The target is an HNH endonuclease from Paenibacillus, or possibly one domain of it. The site is a loop and its neighboring strands, together with an acidic stretch near the N-terminus, and the binder is an antibody Fv. All structures and outcomes here are computed, with no affinity measurements behind them.

Target sequence: MDPSEDRCECCGRSGVETTIHHLTPKEYGGVKLPTALLCIPCHRHIHHLFTNKQLIDLELTTISALQLNPAMQSFIRWIRKTPPGTIPKSRKSRNVRRRR

Starting antibody, numbered sequentially along each chain: VH: EVKLQESGGGLVQPGGSMKLSCVASGFTFRRADASWVRQSPEKGLEWVAEIEIKKKNYATHYAESVKGKFIISRDDSKSRLYLQMNSLRAEDTGIYYCVLLRQGQILEEYWGQGTSVTVSS VL: DIQLTQSPAFMAASPGEKVTITCSVSSSVPGGVMHWYQQKSETSPKPWIYGTSNLFSGVPVRFSGSGSGTSYSLTISSMEAEDAATYYCQQYYNNQYTFGGGTKLEIK

Predicted structure:
Amino acid sequence: MDPSEDRCECCGRSGVETTIHHLTPKEYGGVKLPTALLCIPCHRHIHHLFTNKQLIDLELTTISALQLNPAMQSFIRWIRKTPPGTIPKSRKSRNVRRRR
Amino acid sequence: EVKLQESGGGLVQPGGSMKLSCVASGFTFRRADASWVRQSPEKGLEWVAEIEIKKKNYATHYAESVKGKFIISRDDSKSRLYLQMNSLRAEDTGIYYCVLLRQGQILEEYWGQGTSVTVSS
Amino acid sequence: DIQLTQSPAFMAASPGEKVTITCSVSSSVPGGVMHWYQQKSETSPKPWIYGTSNLFSGVPVRFSGSGSGTSYSLTISSMEAEDAATYYCQQYYNNQYTFGGGTKLEIK
């Protein structure tokens, strides 16, 4: 893993596998606009919470905007407690118990 | 300092095949989406194909005019981009450019000097 | 199936003159933006403007881009001899890139 590509720009964790997120979705003109490197959990969660149209309509097209979004803030706080590369079964079980 | 060098062009008969290559130096090839663009006096600039980086699963896209005839590929270990061209016709004649695009905070786009392809009997 | 039509196909301008090159799109696309290239004789195209209005590094500030929907423009606020070139517009939609036919700009 390239050390320059192992930090998530959303949650700030290092030593993670990263993927490329088009901050402005490609279908909304983002083809040559800025991108961000995100860990797989952060990137997946963004698309779980928001469609591409919602990202545009809510102006969630910068890292700062994503980090200030309340649902993303809750996820970031949670994922920052998860060590890089760890399968979070025990942490998932812990979180499930708190919800009961 | 960034250099893109295309090769493999030349004269080919209609129905023939040809493989183009592009080698990149002074640039981290594996971080760039790569594409081929061709230019002719009759059609001007025409995008041909794109292959995305490994982090995007090497996804490929083709212009309708070449889909099923051309195959784009890359070898990140050699910093090379390829275009296999099959069933060539006169309308495939032109200068073929290697194009690299890296996105981040700063957009980088680099073009080679081109290799000439002539499809003629 | 978008088509890009550049206007004019050819023009000449005197030093200091304002130049506007237009690129029309056959239909508006979601999130449409326009990219521009400069090409001089016997050289490959150079990336010039991206995302409608962003200049690539090294592009003189006398260049600007604007537009939306079906009409986009490249403008030179004050023509210089080095600006003589052919300019191409390009748009992305549905995993396809489409170029305009080009505008050849000469110095008077």

At the start, heavy-chain R30 and R31 form salt bridges with target D2 and E5, while heavy-chain K55 reaches target E5, T18 and I20. Both chains surround target K32, which pairs with heavy-chain E109 and hydrogen-bonds to light-chain Y37 and Q90. Each mutant is compared with the parent, the best design so far.

The first mutant has three heavy-chain mutations: I to P at position 53, L to I at 101 and Q to K at 103. Together they are predicted to be damaging. K103 keeps the glutamine's contacts and adds hydrogen bonds to target T35, but P53 only grazes target I20 and I101 only grazes target K32. The looser nonpolar contact may outweigh the gain.

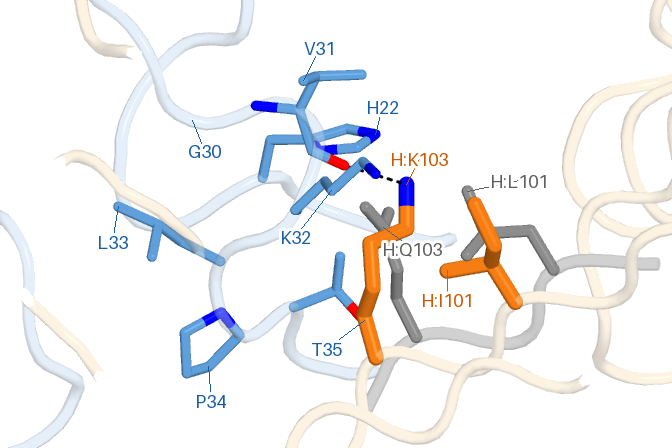
Heavy-chain Q103K and L101I near target V31, K32 and T35, with old side chains gray, new ones orange and target residues blue. Throughout, dashed lines are the polar contacts of just the one model drawn; some don't hold up in repeat predictions, and the text doesn't count them.

Changing light-chain Y to T at position 50, N to F at 54 and Y to M at 97 is predicted to be damaging. The tyrosines lay against target L33 and V31, and their smaller replacements keep neither contact. F54 finds no lasting partner, and some heavy-chain bonds to the target's N-terminus also disappear.

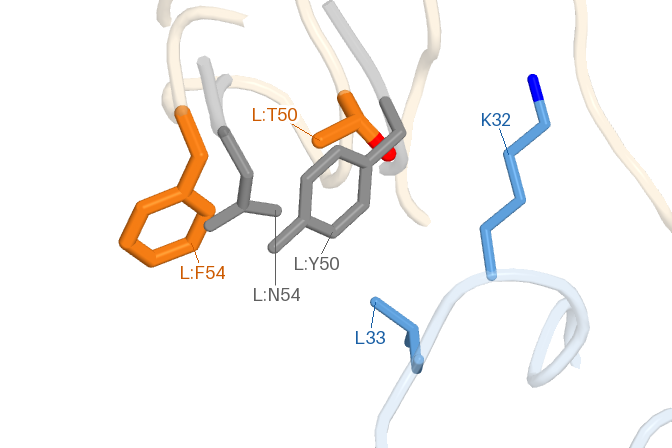
Light-chain Y50T and N54F beside target K32 and L33.

Next come heavy-chain E to D at position 109, light-chain H to D at 35 and light-chain Q to Y at 90. The prediction is severely damaging. All three original residues touched target K32, so adding acid near this lysine is apparently not enough. The mutant cannot be placed reliably, which leaves its new contacts unknown.

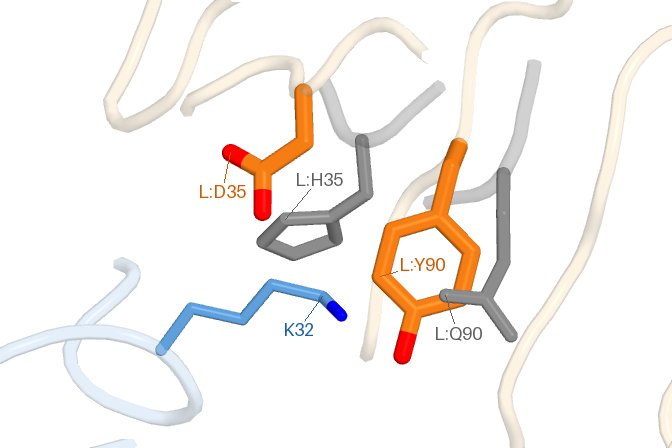
Light-chain H35D and Q90Y with target K32.

Heavy-chain R to N at position 30 and L to V at 101, with light-chain G to I at 51, are also predicted to be severely damaging. Again no trustworthy binding position emerges. Asparagine lacks the charge that paired with target D2 and E5, valine has less reach toward target K32, and isoleucine might crowd target L33.

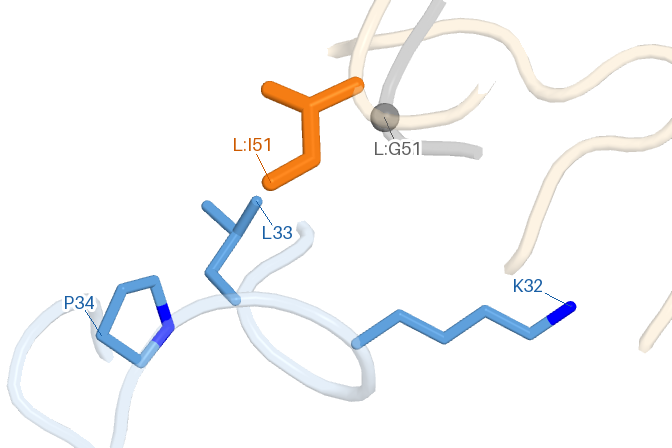
Light-chain G51I near target K32, L33 and P34.

Three conservative heavy-chain mutations, I to L at position 53, K to R at 55 and R to K at 102, are predicted to be damaging. L53 loses target I20. R55 rests against target T19, giving up the lysine's bonds to E5 and T18, so equal charge does not guarantee equal fit. Position 102 makes no lasting contact either way.

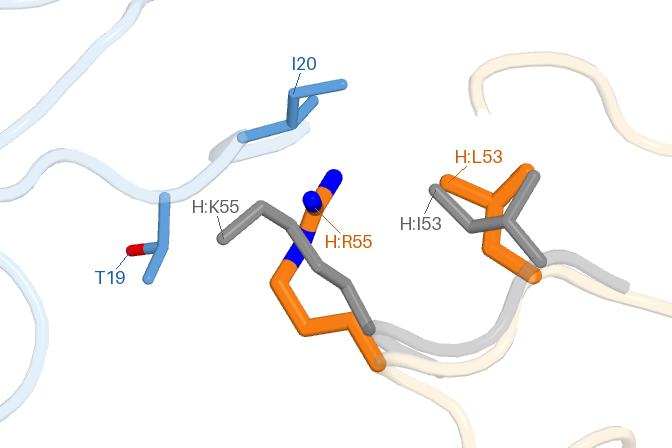
Heavy-chain K55R and I53L near target T19 and I20, with the old binder laid onto the new pose.

Pairing heavy-chain L to F at position 101 with light-chain P to K at 30 is predicted to be advantageous. F101 lies against target K32, as leucine did. The proline only brushed target E27 and Y28, whereas K30 contacts both and forms a salt bridge with E27. That charge pair is a plausible source of the gain, though neither mutation is tested alone. Both pass into the new parent.

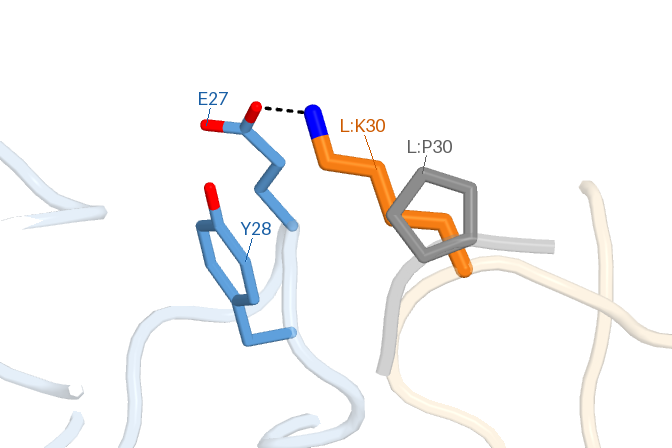
Light-chain P30K beside target E27 and Y28.

Heavy-chain K to Y at position 55 and G to M at 104 make a mutant predicted to be severely damaging. Y55 touches target T19 and H43 but loses the bonds to E5 and T18. M104 meets target L37, and the glycine's backbone pairing with T35 is gone. The antibody shifts, perhaps to accommodate the extra bulk.

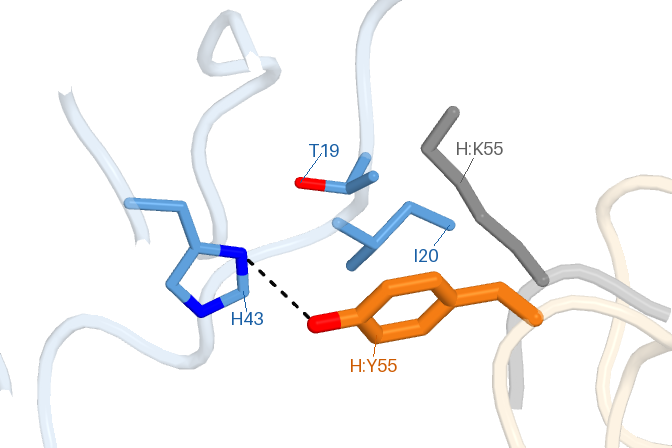
Heavy-chain K55Y near target T19, I20 and H43, with the old binder laid onto the new pose.

The prediction is damaging for heavy-chain F to W at position 101 and L to W at 107, combined with light-chain G to R at 31. W101 stays against target K32, while W107 trades target P34 for K32. R31 gains target Y28, I56 and a salt bridge with D57. These contacts look reasonable and do not clearly explain the result.

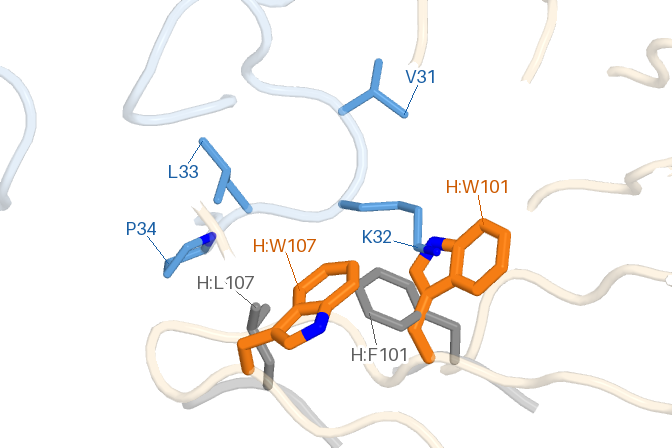
Heavy-chain L107W and F101W beside target V31, K32, L33 and P34.

Heavy-chain F back to L at position 101, heavy-chain G to S at 104 and light-chain V to P at 29 are predicted to be advantageous, and this mutant becomes the parent. L101 still touches target K32, S104 keeps the backbone pairing with target T35, and P29, like valine, has no lasting target contact. The larger change is indirect: target K32 leaves heavy-chain E109 and light-chain Y37 for salt bridges with heavy-chain D33, E50 and E52. This acidic pocket may suit it better.

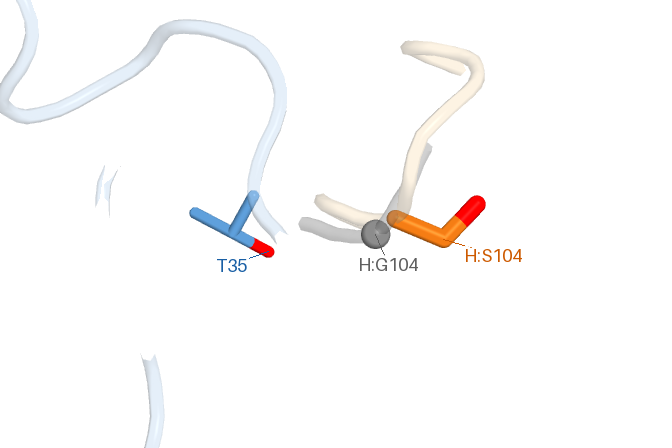
Heavy-chain G104S beside target T35.

With heavy-chain S to D at position 104 and light-chain G to R at 31, the predicted effect is severely damaging. D104 loses the pairing with target T35 and sits near target E5, where like charges would repel. R31 touches target I56 but loses the glycine's backbone bond to G29. The binder moves, and target K32 leaves the acidic pocket.

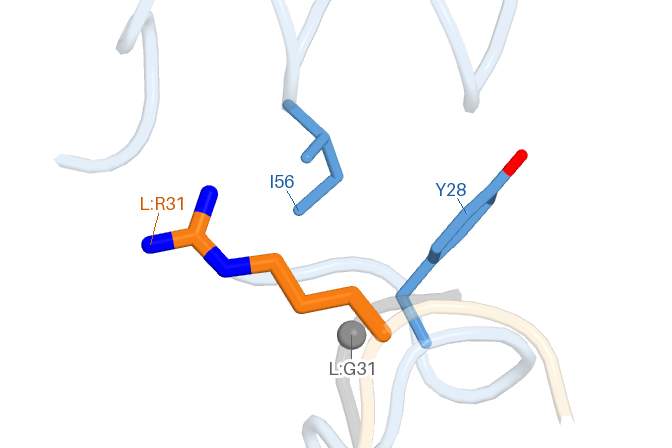
Light-chain G31R near target Y28 and I56, with the old binder laid onto the new pose.

Another mutant combines heavy-chain L to F at position 107 with light-chain K to D at 30 and G to E at 51. It is predicted to be severely damaging. There is no dependable model of the complex, but D30 would face target E27 with a like charge in place of a salt bridge. The other two mutations add bulk near target L33.

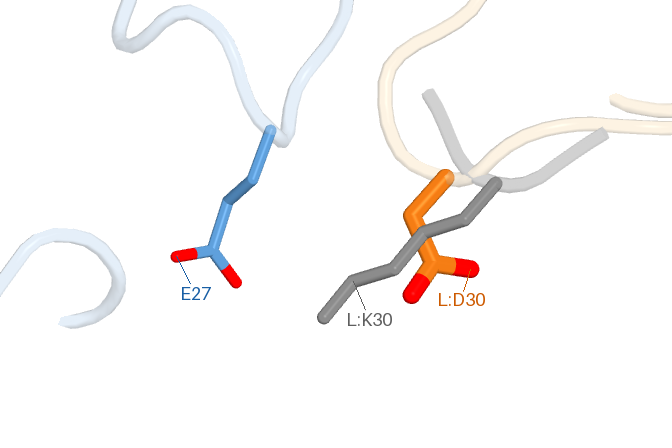
Light-chain K30D and target E27, with the mutant laid onto the parent's pose.

Heavy-chain E to Y at position 52, with light-chain G to Q at 31 and Y to W at 97, is predicted to be tolerated, leaving the parent in place. Y52 gives up a salt bridge to target K32, and W97 loses a hydrogen bond to it. Q31 keeps the backbone bond to target G29 and adds contact with Y28, which may compensate.

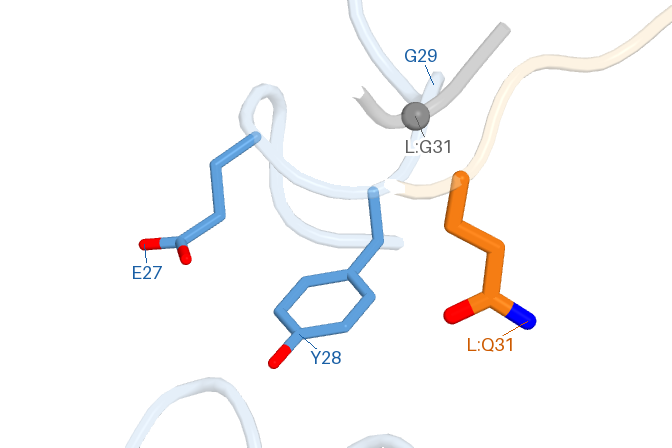
Light-chain G31Q beside target E27, Y28 and G29.

Two heavy-chain mutations, K to R at position 55 and S back to G at 104, are predicted to be severely damaging. R55 bonds to target E5 and T18 but loses the lysine's contact with T19, I20 and L37. G104 lets go of target T35, the binder shifts, and target K32 returns to heavy-chain E109. Glycine paired with T35 in earlier parents, so its effect probably depends on its surroundings.

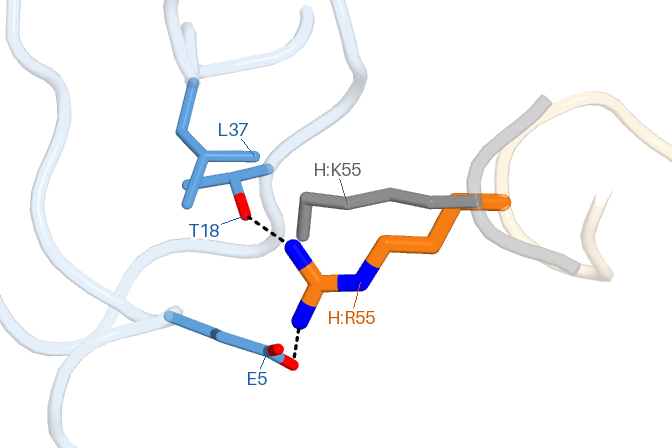
Heavy-chain K55R near target E5, T18 and L37, with the old binder laid onto the new pose.

For heavy-chain R to Y at position 31 plus light-chain Y to I at 50, the prediction is severely damaging. Y31 replaces the salt bridge to target E5 with a hydrogen bond and loses target S4. I50 no longer lies against target P34. Target K32 again swaps the acidic pocket for heavy-chain E109.

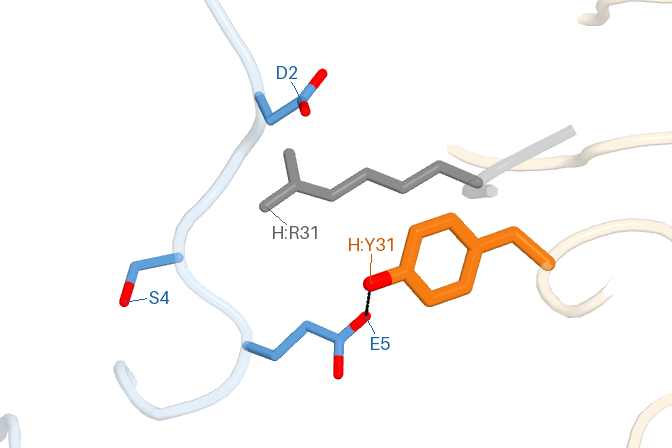
Heavy-chain R31Y near target D2, S4 and E5.

Heavy-chain R to H at position 31, I to K at 53 and L to F at 101 are predicted to be advantageous, and all three are carried forward. H31 keeps the hydrogen bond to target S4 without the salt bridge to E5. K53 grazes target I20 and F101 meets target K32, much like their predecessors. Heavy-chain K55 gains a hydrogen bond to target T18, but heavy-chain D33 and E52 release K32, so the contacts offer no clear explanation.

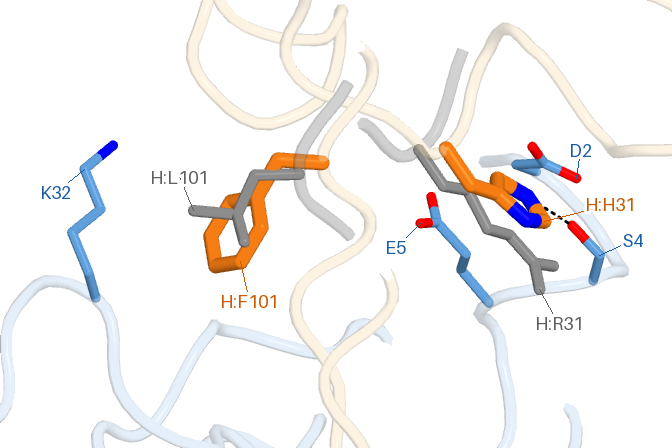
Heavy-chain R31H and L101F with target D2, S4, E5 and K32.

Changing heavy-chain K to Q at position 53, light-chain H to E at 35 and light-chain Y to D at 97 is predicted to be severely damaging. Q53 gains contact with target I20, but neither new acid pairs with target K32: E35 only skims it, and D97 loses the tyrosine's hydrogen bond and close fit. The binder shifts, and heavy-chain R30 loses target D2 and S4.

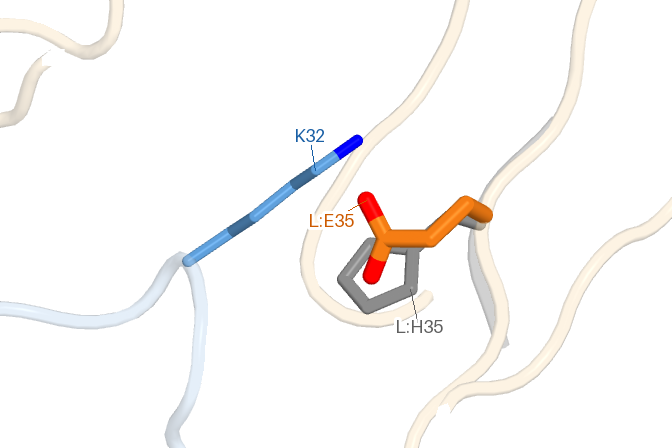
Light-chain H35E near target K32, with the old binder laid onto the new pose.

Heavy-chain E to R at position 50, S to T at 104 and L to M at 107 are together predicted to be severely damaging. The complex is too uncertain to read. Arginine would put a positive charge where glutamate paired with target K32, a likely problem, while the other mutations could disturb contacts with target L33, P34 and T35.

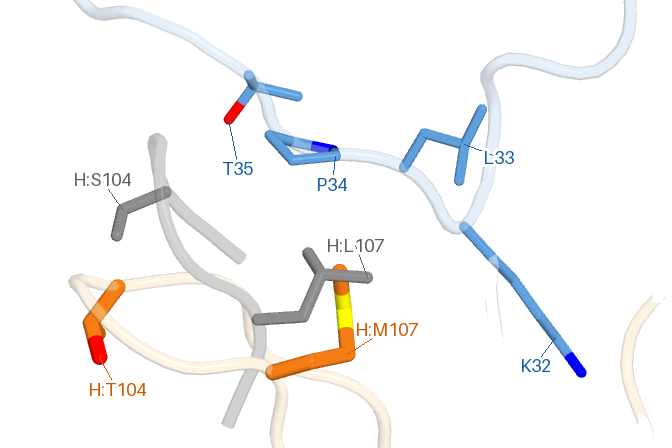
Heavy-chain L107M and S104T near target K32, L33, P34 and T35.

The best design carries heavy-chain H31, K53, F101 and S104, with light-chain P29 and K30. It is predicted to be strongly advantageous compared with the start, and its interface is modelled with confidence.

Final antibody: VH: EVKLQESGGGLVQPGGSMKLSCVASGFTFRHADASWVRQSPEKGLEWVAEIEKKKKNYATHYAESVKGKFIISRDDSKSRLYLQMNSLRAEDTGIYYCVLFRQSQILEEYWGQGTSVTVSS VL: DIQLTQSPAFMAASPGEKVTITCSVSSSPKGGVMHWYQQKSETSPKPWIYGTSNLFSGVPVRFSGSGSGTSYSLTISSMEAEDAATYYCQQYYNNQYTFGGGTKLEIK

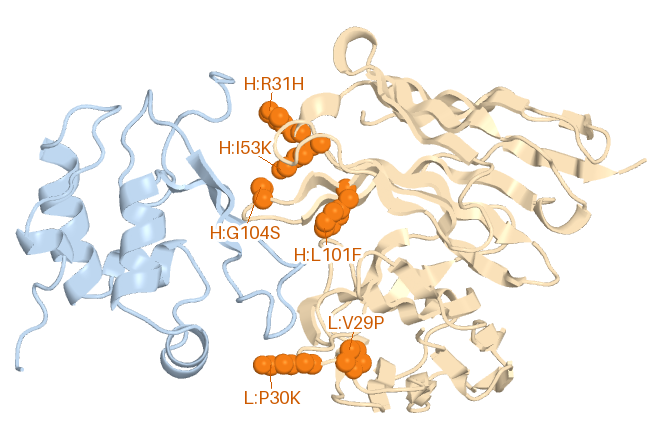
The whole final complex, with the target pale blue, the binder pale orange and side chains that differ from the start as orange spheres.

The predictions favor a binder that encloses target K32, with an acid at heavy-chain 50, phenylalanine or leucine at heavy-chain 101, and aromatic side chains at light-chain 92 and 97. Beside it, heavy-chain Q103, a small S104 and Q105 hydrogen-bond to target T35, largely through backbone atoms. Heavy-chain L107 and light-chain Y50 cover the nonpolar patch at target L33 and P34.

Around the edges, they favor positive charges at light-chain 30 for target E27 and at heavy-chain 30 for target D2. They also favor histidine or arginine at heavy-chain 31 for target S4, lysine at heavy-chain 55 along target T18 and I20, and a light-chain 31 that keeps its backbone bond to target G29.

Since mutations always come in groups, the warnings are inferences. The predictions argue against reversing the paired charges, replacing heavy-chain K55 or L107, or putting anything larger than serine at heavy-chain 104. In the light chain, they argue against shrinking Y50, enlarging G51, placing arginine at 31, and adding acids at 35 or 97.